# Side-chain changes in a minibinder against proteasome assembly chaperone 4

The starting design is a 63-residue minibinder whose two helices, joined by a loop, lie across the β-strands of proteasome assembly chaperone 4 from Glomeromycetes.

Target sequence: MPSEPTTPLCKVYNSTHLFINQKVLFQITTFEDSAFIWVGVAENEVLGNLAVAMPPISSRNNNNNIKASATTILTKDLTETSKQFGQKLATKFKKQFFVSFNLPSNADQMMFSFAEKKVISMINEIWIP

Starting design: SIEEEIEILKMIIKQLEIFLKVFEKRQNGEMRNVYKNQIKSLKEVLKDLKKKLKEVEKEFKSS

Predicted starting complex, target first:
């Protein structure tokens, strides 16, 4: 009987979407219980922000406040959007998420909301049985 | 607790090393600029996290 967990099943999903005149690039790399979410813009494909969110602990059962924990690993702009979105994703999907939002410094809430909606749409296509 | 911080740091480092390997396998294909920048940044992050882990482990052993 083989012991075969050394090659985890990894899938990578890429997409590109326009927000007004800005090409926004999306990359989601998944394993069974974790994902790496990278969002950036064409012509400036950097990774300058990174947060990790852990799935909620069931022993802290408060049905109004079962939330994932999240922490910032790297930030160049002192925003908390990657951390906040990671917490939302880990709470909703009960998985570990590394989140890296790298939108332009002048991005407004509409651009972040656009990016968040696209990521959620991609995750729903990946993890809907 | 400091033991929990050590275990969380170890888990983060381990998982990021796995993602780094995935990105390294893809750096010469489609979206290669994205992967190359991800690889560069993750190597820097991992270096800093490993340094922090060693510092936290040192503090734990000396307490």
């Amino acid at each position: 009987m083989p012991s075969e967990p050394t090659t985890p099943l990894c899938k990578v999903y890429n997409s590109t979407h326009l927000f007004i005149n800005q090409k926004v690039l999306f990359q989601i790399t998944t394993f069974e219980d974790s994902a790496f979410i990278w969002v950036g813009v064409a012509e400036n494909e950097v990774l300058g922000n990174l947060a990790v969110a852990m799935p909620p602990i069931s022993s802290r059962n408060n049905n109004n406040n079962i939330k994932a924990s999240a922490t910032t690993i790297l930030t160049k702009d002192l925003t908390e959007t990657s951390k906040q979105f990671g917490q939302k994703l880990a709470t909703k999907f009960k998985k570990q998420f590394f989140v890296s939002f790298n939108l332009p410094s002048n991005a407004d809430q509409m651009m972040f909301s656009f990016a968040e909606k696209k990521v959620i749409s991609m995750i729903n296509e990946i993890w809907i049985p | 607790s400091i033991e929990e911080e050590i275990e969380i740091l170890k888990m983060i480092i381990k998982q990021l090393e796995i993602f780094l390997k995935v990105f390294e396998k893809r750096q010469n294909g489609e979206m290669r600029n994205v992967y190359k920048n991800q690889i560069k940044s993750l190597k820097e992050v991992l270096k800093d996290l490993k340094k922090k882990l060693k510092e936290v482990e040192k503090e734990f052993k000396s307490s």

Binder helix 1 rests mainly on hydrophobic target residues, including F31, F36, L50, V52, M54 and F98. The binder's loop reaches target N14 and L25, and helix 2 runs past target Q27, W38, E45, L47 and L74. Below, target residues are always labelled as such, and all others belong to the binder.

All structures and binding effects described here come from computation, and none is an experimental finding. Each candidate is made from and compared with the parent, the best design up to that point.

Candidate 1. L16Q is predicted to bind far more weakly. In the parent, L16 of helix 1 packs against target L50 and F98, whereas the mutant cannot be placed on the target with confidence. A polar amide probably fares badly in this oily patch, where it would give up water without gaining hydrogen-bond partners. L16 stays.

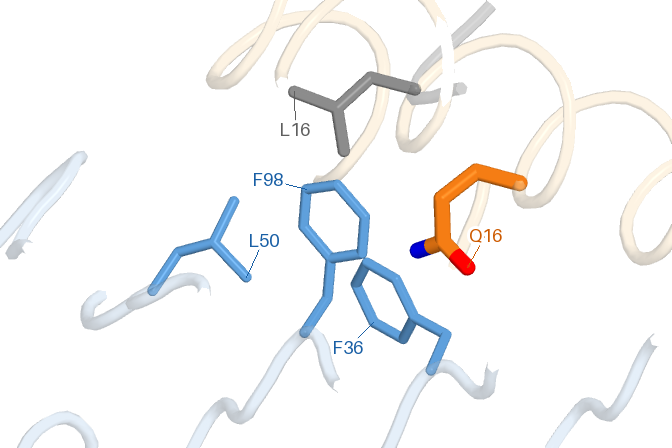
L16Q overlaid on the parent's pose near target F36, L50 and F98, with the old side chain gray, the new one orange and target residues blue. The close-ups each come from a single predicted structure, whose polar contacts are dashed; only those that persist from model to model count as bonds in the text.

Candidate 2. L42E is expected to be a much weaker binder. L42 in helix 2 lies against target F36, and with glutamate there no reliable binding mode emerges. The likely cost is that of burying a negative charge beside an aromatic ring, so leucine is retained.

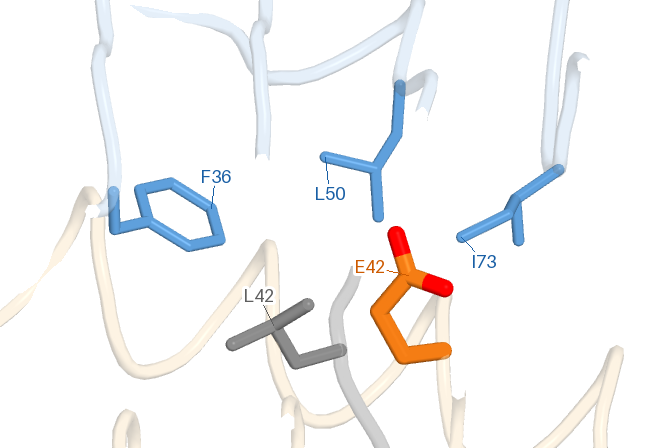
L42E overlaid on the parent's pose near target F36, L50 and I73.

Candidate 3. With M31V, predicted affinity decreases. M31 extends from the loop to target N14 and L25, but valine makes no lasting contact. The short, branched side chain apparently cannot span the gap that flexible methionine crosses, and the mutation is dropped.

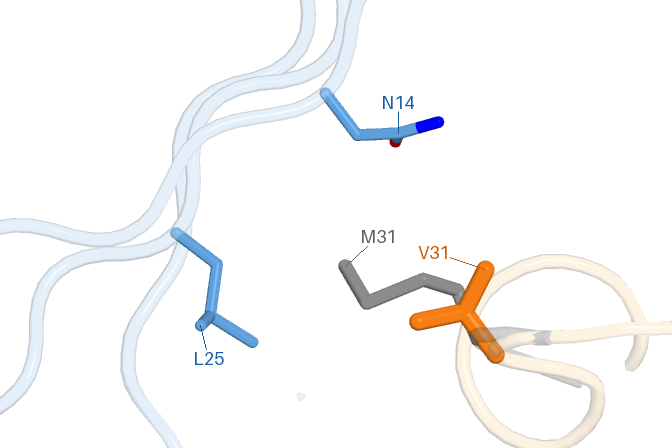
M31V with target N14 and L25.

Candidate 4. I8F is predicted to bind more tightly. I8, early in helix 1, has no consistent contact with the target, while phenylalanine reaches target M54 and T71. The larger ring appears to extend the hydrophobic interface onto surface that isoleucine leaves unused. This candidate becomes the parent.

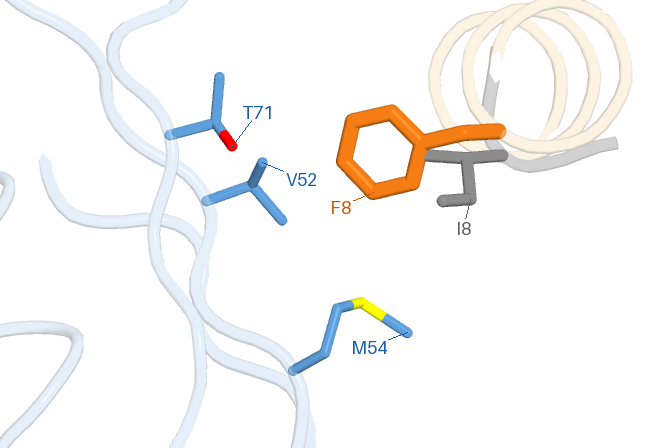
I8F with target V52, M54 and T71.

Candidate 5. L16F scores far below the parent in predicted binding. Leucine's fit against target L50 and F98 gives way to an uncertain placement of the binder. Taken with L16Q, this suggests that the site requires the right size and shape as well as a nonpolar side chain. Leucine is kept.

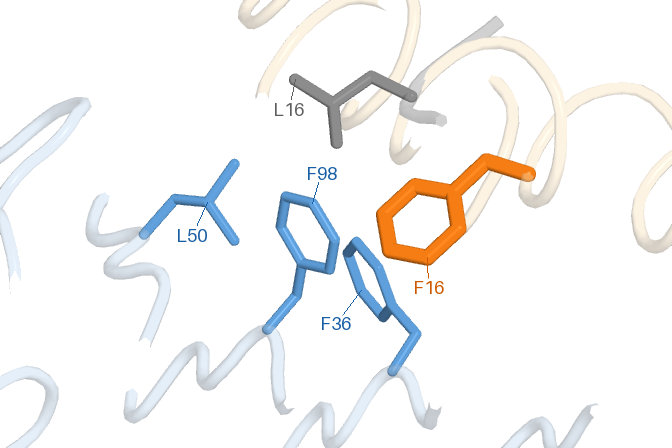
L16F overlaid on the parent's pose near target F36, L50 and F98.

Candidate 6. F23K is predicted to be strongly deleterious. F23 in helix 1 packs against target F36, whereas lysine finds no stable partner and the binder shifts. F8 trades target T71 for target S34 and F98, M11 moves from target M54 to target F31, and I12 loses target V52. The ring therefore seems to help hold the whole helix in register, and it is retained.

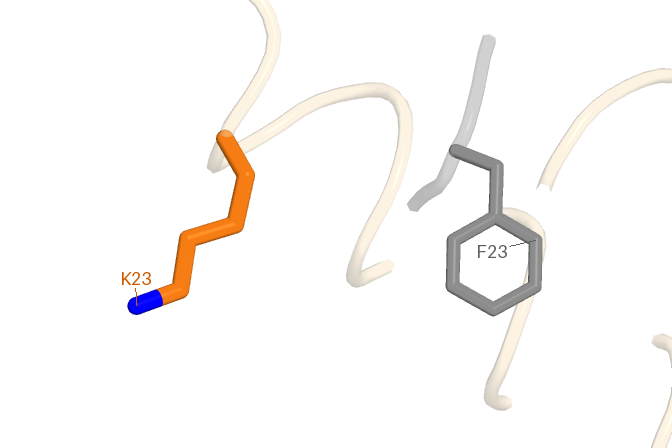
F23K with the parent overlaid on the new pose and no target residue close enough to show.

Candidate 7. K14R is predicted to be neutral. Neither side chain engages the target steadily from this helix 1 position, and the positive charge is conserved. L42 loses a contact with target L47 at no evident cost. The parent is unchanged.

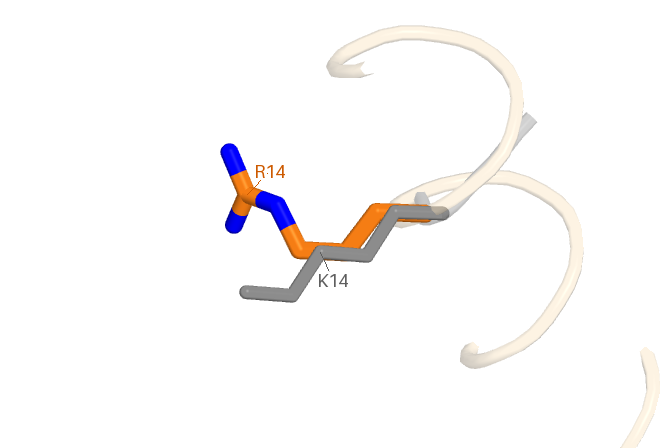
K14R, with no target residue close enough to show.

Candidate 8. Predicted affinity decreases sharply with F19W. F19 sits in the middle of the helix 1 face, among target T29, F31, A35, F36 and F98, and the tryptophan variant has no dependable pose. Its larger double ring probably overfills a site that phenylalanine already occupies closely. F19 stays.

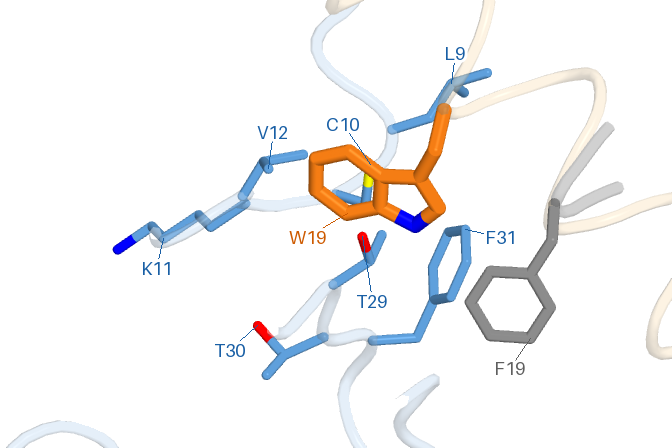
F19W overlaid on the parent's pose near target residues including C10, V12, T29 and F31.

Candidate 9. Q15K is expected to be a stronger binder. In the current parent, Q15 of helix 1 only packs against target F98. Lysine keeps that contact, adds target F31 and hydrogen-bonds to target S34 and Q96. It plausibly suits this boundary because its carbon chain can lie along the rings while its amine reaches polar groups. Elsewhere, L16 gains target F36, Y35 exchanges packing on target Q27 for a hydrogen bond to target N14, and L42 loses target L47. The parent now carries I8F+Q15K.

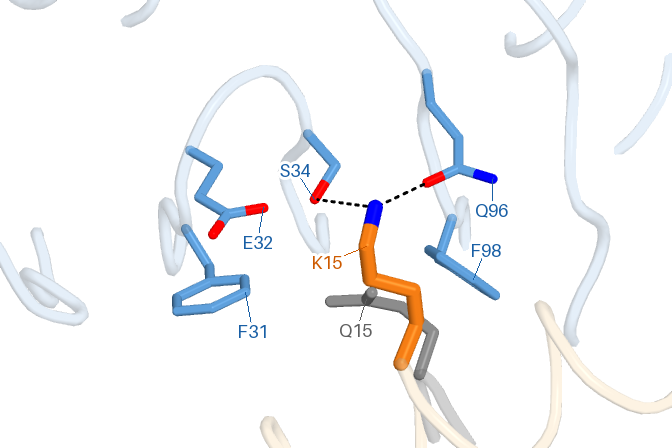
Q15K with target F31, E32, S34, Q96 and F98.

Candidate 10. F23K, made this time on the I8F+Q15K parent, is predicted to bind far more weakly. F23 here touches target T29 and F36, and its replacement leaves the binder's position unresolved. The added contacts of K15 evidently do not offset exchanging this ring for a charge, so F23 remains.

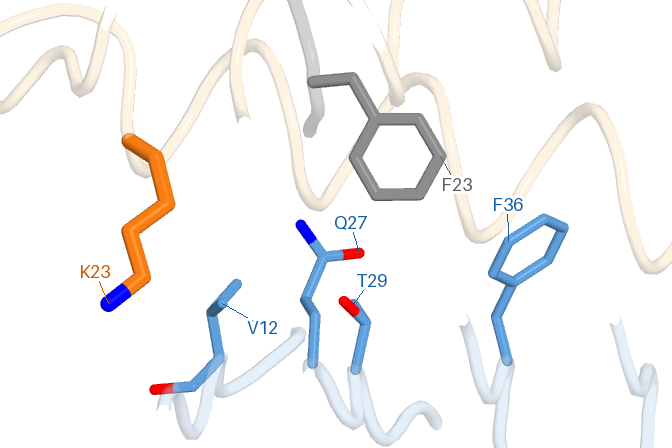
F23K overlaid on the parent's pose near target V12, Q27, T29 and F36.

Candidate 11. N37A is predicted to be beneficial. N37 in helix 2 packs against target E45 and hydrogen-bonds to its backbone. Alanine gives up both interactions and touches target V46, while N33 takes over the packing on target E45. A small, helix-favoring residue may settle against this target loop well enough to outweigh the lost bond. The parent becomes I8F+Q15K+N37A.

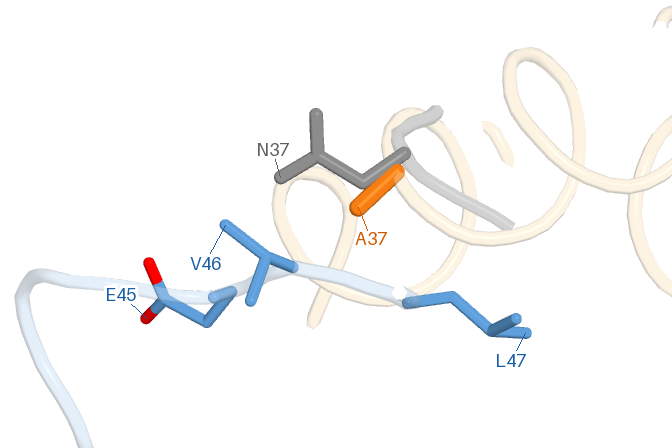
N37A with target E45, V46 and L47.

Candidate 12. Y35T is expected to be a weaker binder. Y35 in helix 2 hydrogen-bonds to target N14, whereas threonine only grazes target Q27. E30 picks up packing and a hydrogen bond with target N14, but this does not appear to make up for the tyrosine's reach and bulk. The mutation is not kept.

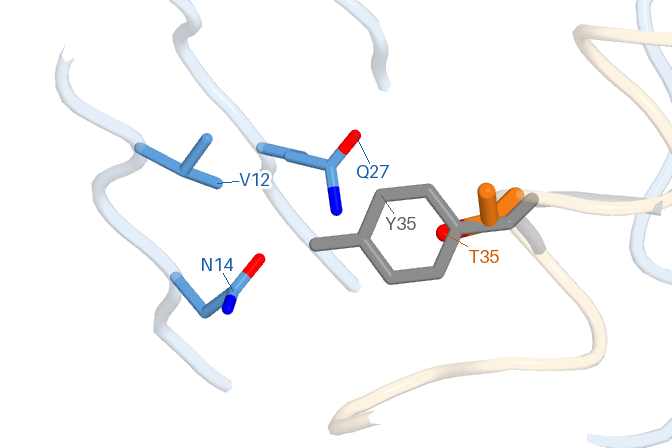
Y35T with target V12, N14 and Q27.

Candidate 13. S41D scores below the parent in predicted binding. Both side chains pack against target L47 from helix 2 and hydrogen-bond to its backbone, so the local contacts do not explain the difference. Placing a charge beside a hydrophobic residue may be costly. Small rearrangements also occur: F8 moves from target T71 to target V52, and A37 leaves target V46 for target E45, which N33 loses. Serine stays.

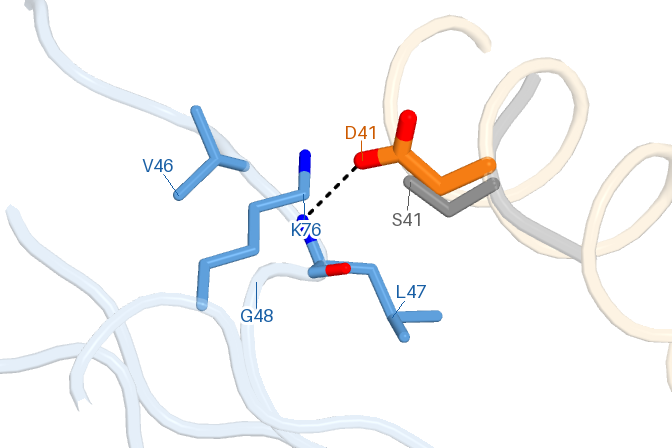
S41D with target V46, L47, G48 and K76.

Candidate 14. R26M leaves predicted affinity about the same. R26, late in helix 1, rests on target V12. Methionine makes no persistent contact, while Y35 regains target Q27. The arginine contact may be of little value, or the two changes may cancel. The parent keeps R26.

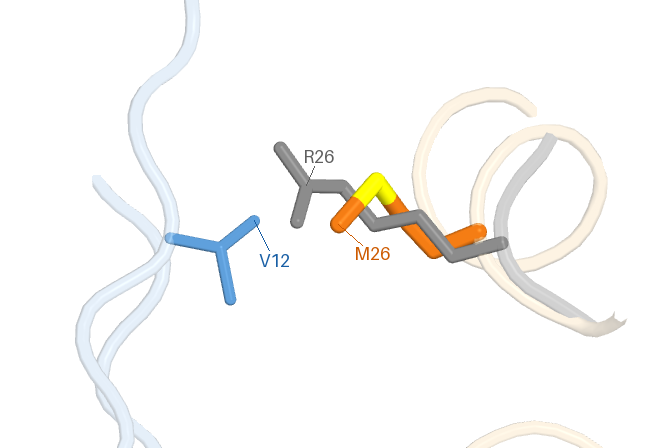
R26M with target V12.

Candidate 15. V34Y is predicted to be highly deleterious. V34 in helix 2 fits against target W38 and E45, and with tyrosine no trustworthy complex is obtained. The space probably suits a compact side chain, so that a long aromatic one would push the helix away. Valine is retained.

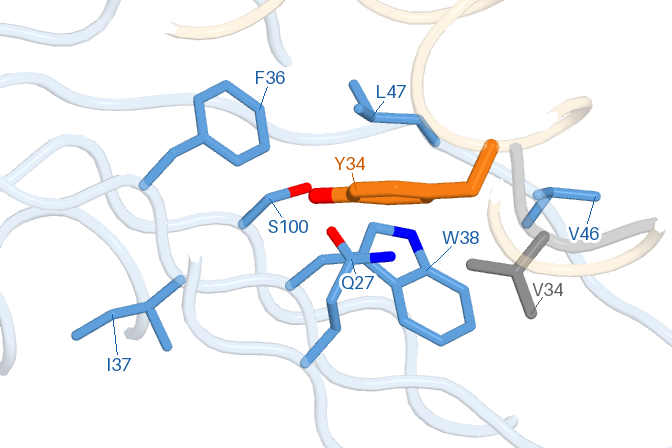
V34Y overlaid on the parent's pose near target residues including Q27, F36, W38 and L47.

Candidate 16. F19V is predicted to bind more weakly. Valine still touches target F31 and F36 but loses target T29, A35 and F98. In addition, F23 moves from target T29 to target Q27, K15 gains packing on target Q96, and N33 and A37 lose target E45 and V46, respectively. Valine seems to underfill the site that tryptophan overfills, and phenylalanine stays.

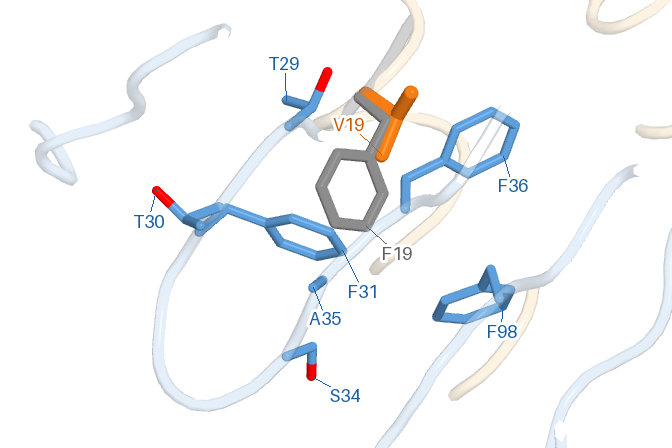
F19V with target residues including T29, F31, A35, F36 and F98.

Candidate 17. K25R is expected to bind about as well as the parent. K25 in helix 1 only brushes target T7, and arginine has no regular contact. A charge-conserving swap at the edge of the interface apparently matters little, and it is not adopted.

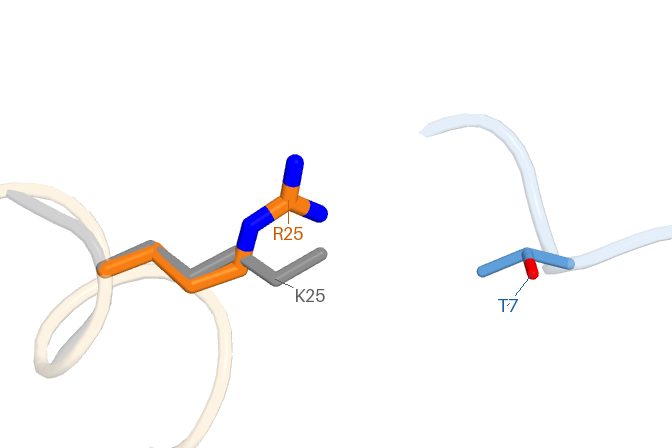
K25R with target T7.

The best design overall is I8F+Q15K+N37A. It is predicted to bind far more tightly than the starting design, and its interface is modelled with confidence.

Final design: SIEEEIEFLKMIIKKLEIFLKVFEKRQNGEMRNVYKAQIKSLKEVLKDLKKKLKEVEKEFKSS

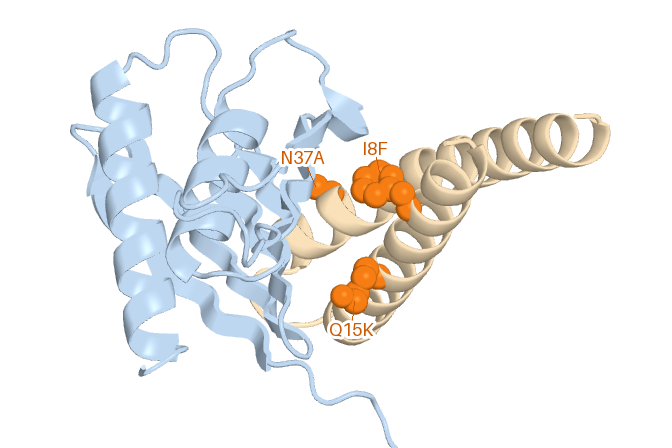
The final complex, with the target pale blue, the binder pale orange and the side chains changed by I8F+Q15K+N37A as orange spheres.

The predictions favor a closely fitted hydrophobic core around target F36 and F98, supplied by binder L16, F19, F23 and L42. Size matters within it, with leucine preferred to phenylalanine at 16 and phenylalanine preferred to both valine and tryptophan at 19. Around the core, they favor an aromatic ring at 8 to reach target M54 and T71, and lysine at 15 to cover target F31 and F98 while hydrogen-bonding to target Q96. Long side chains, methionine at 31 and tyrosine at 35, suit the gap to target N14. Compact ones, valine at 34, alanine at 37 and serine at 41, suit the surface formed by target W38 and the target's E45–L47 loop.

The changes to avoid, by the same predictions, are a polar or charged residue at 16, 23 or 42, a negative charge at 41, extra bulk at 16, 19 or 34, and shortening at 19, 31 or 35. The mutations tried at 14, 25 and 26 make little predicted difference.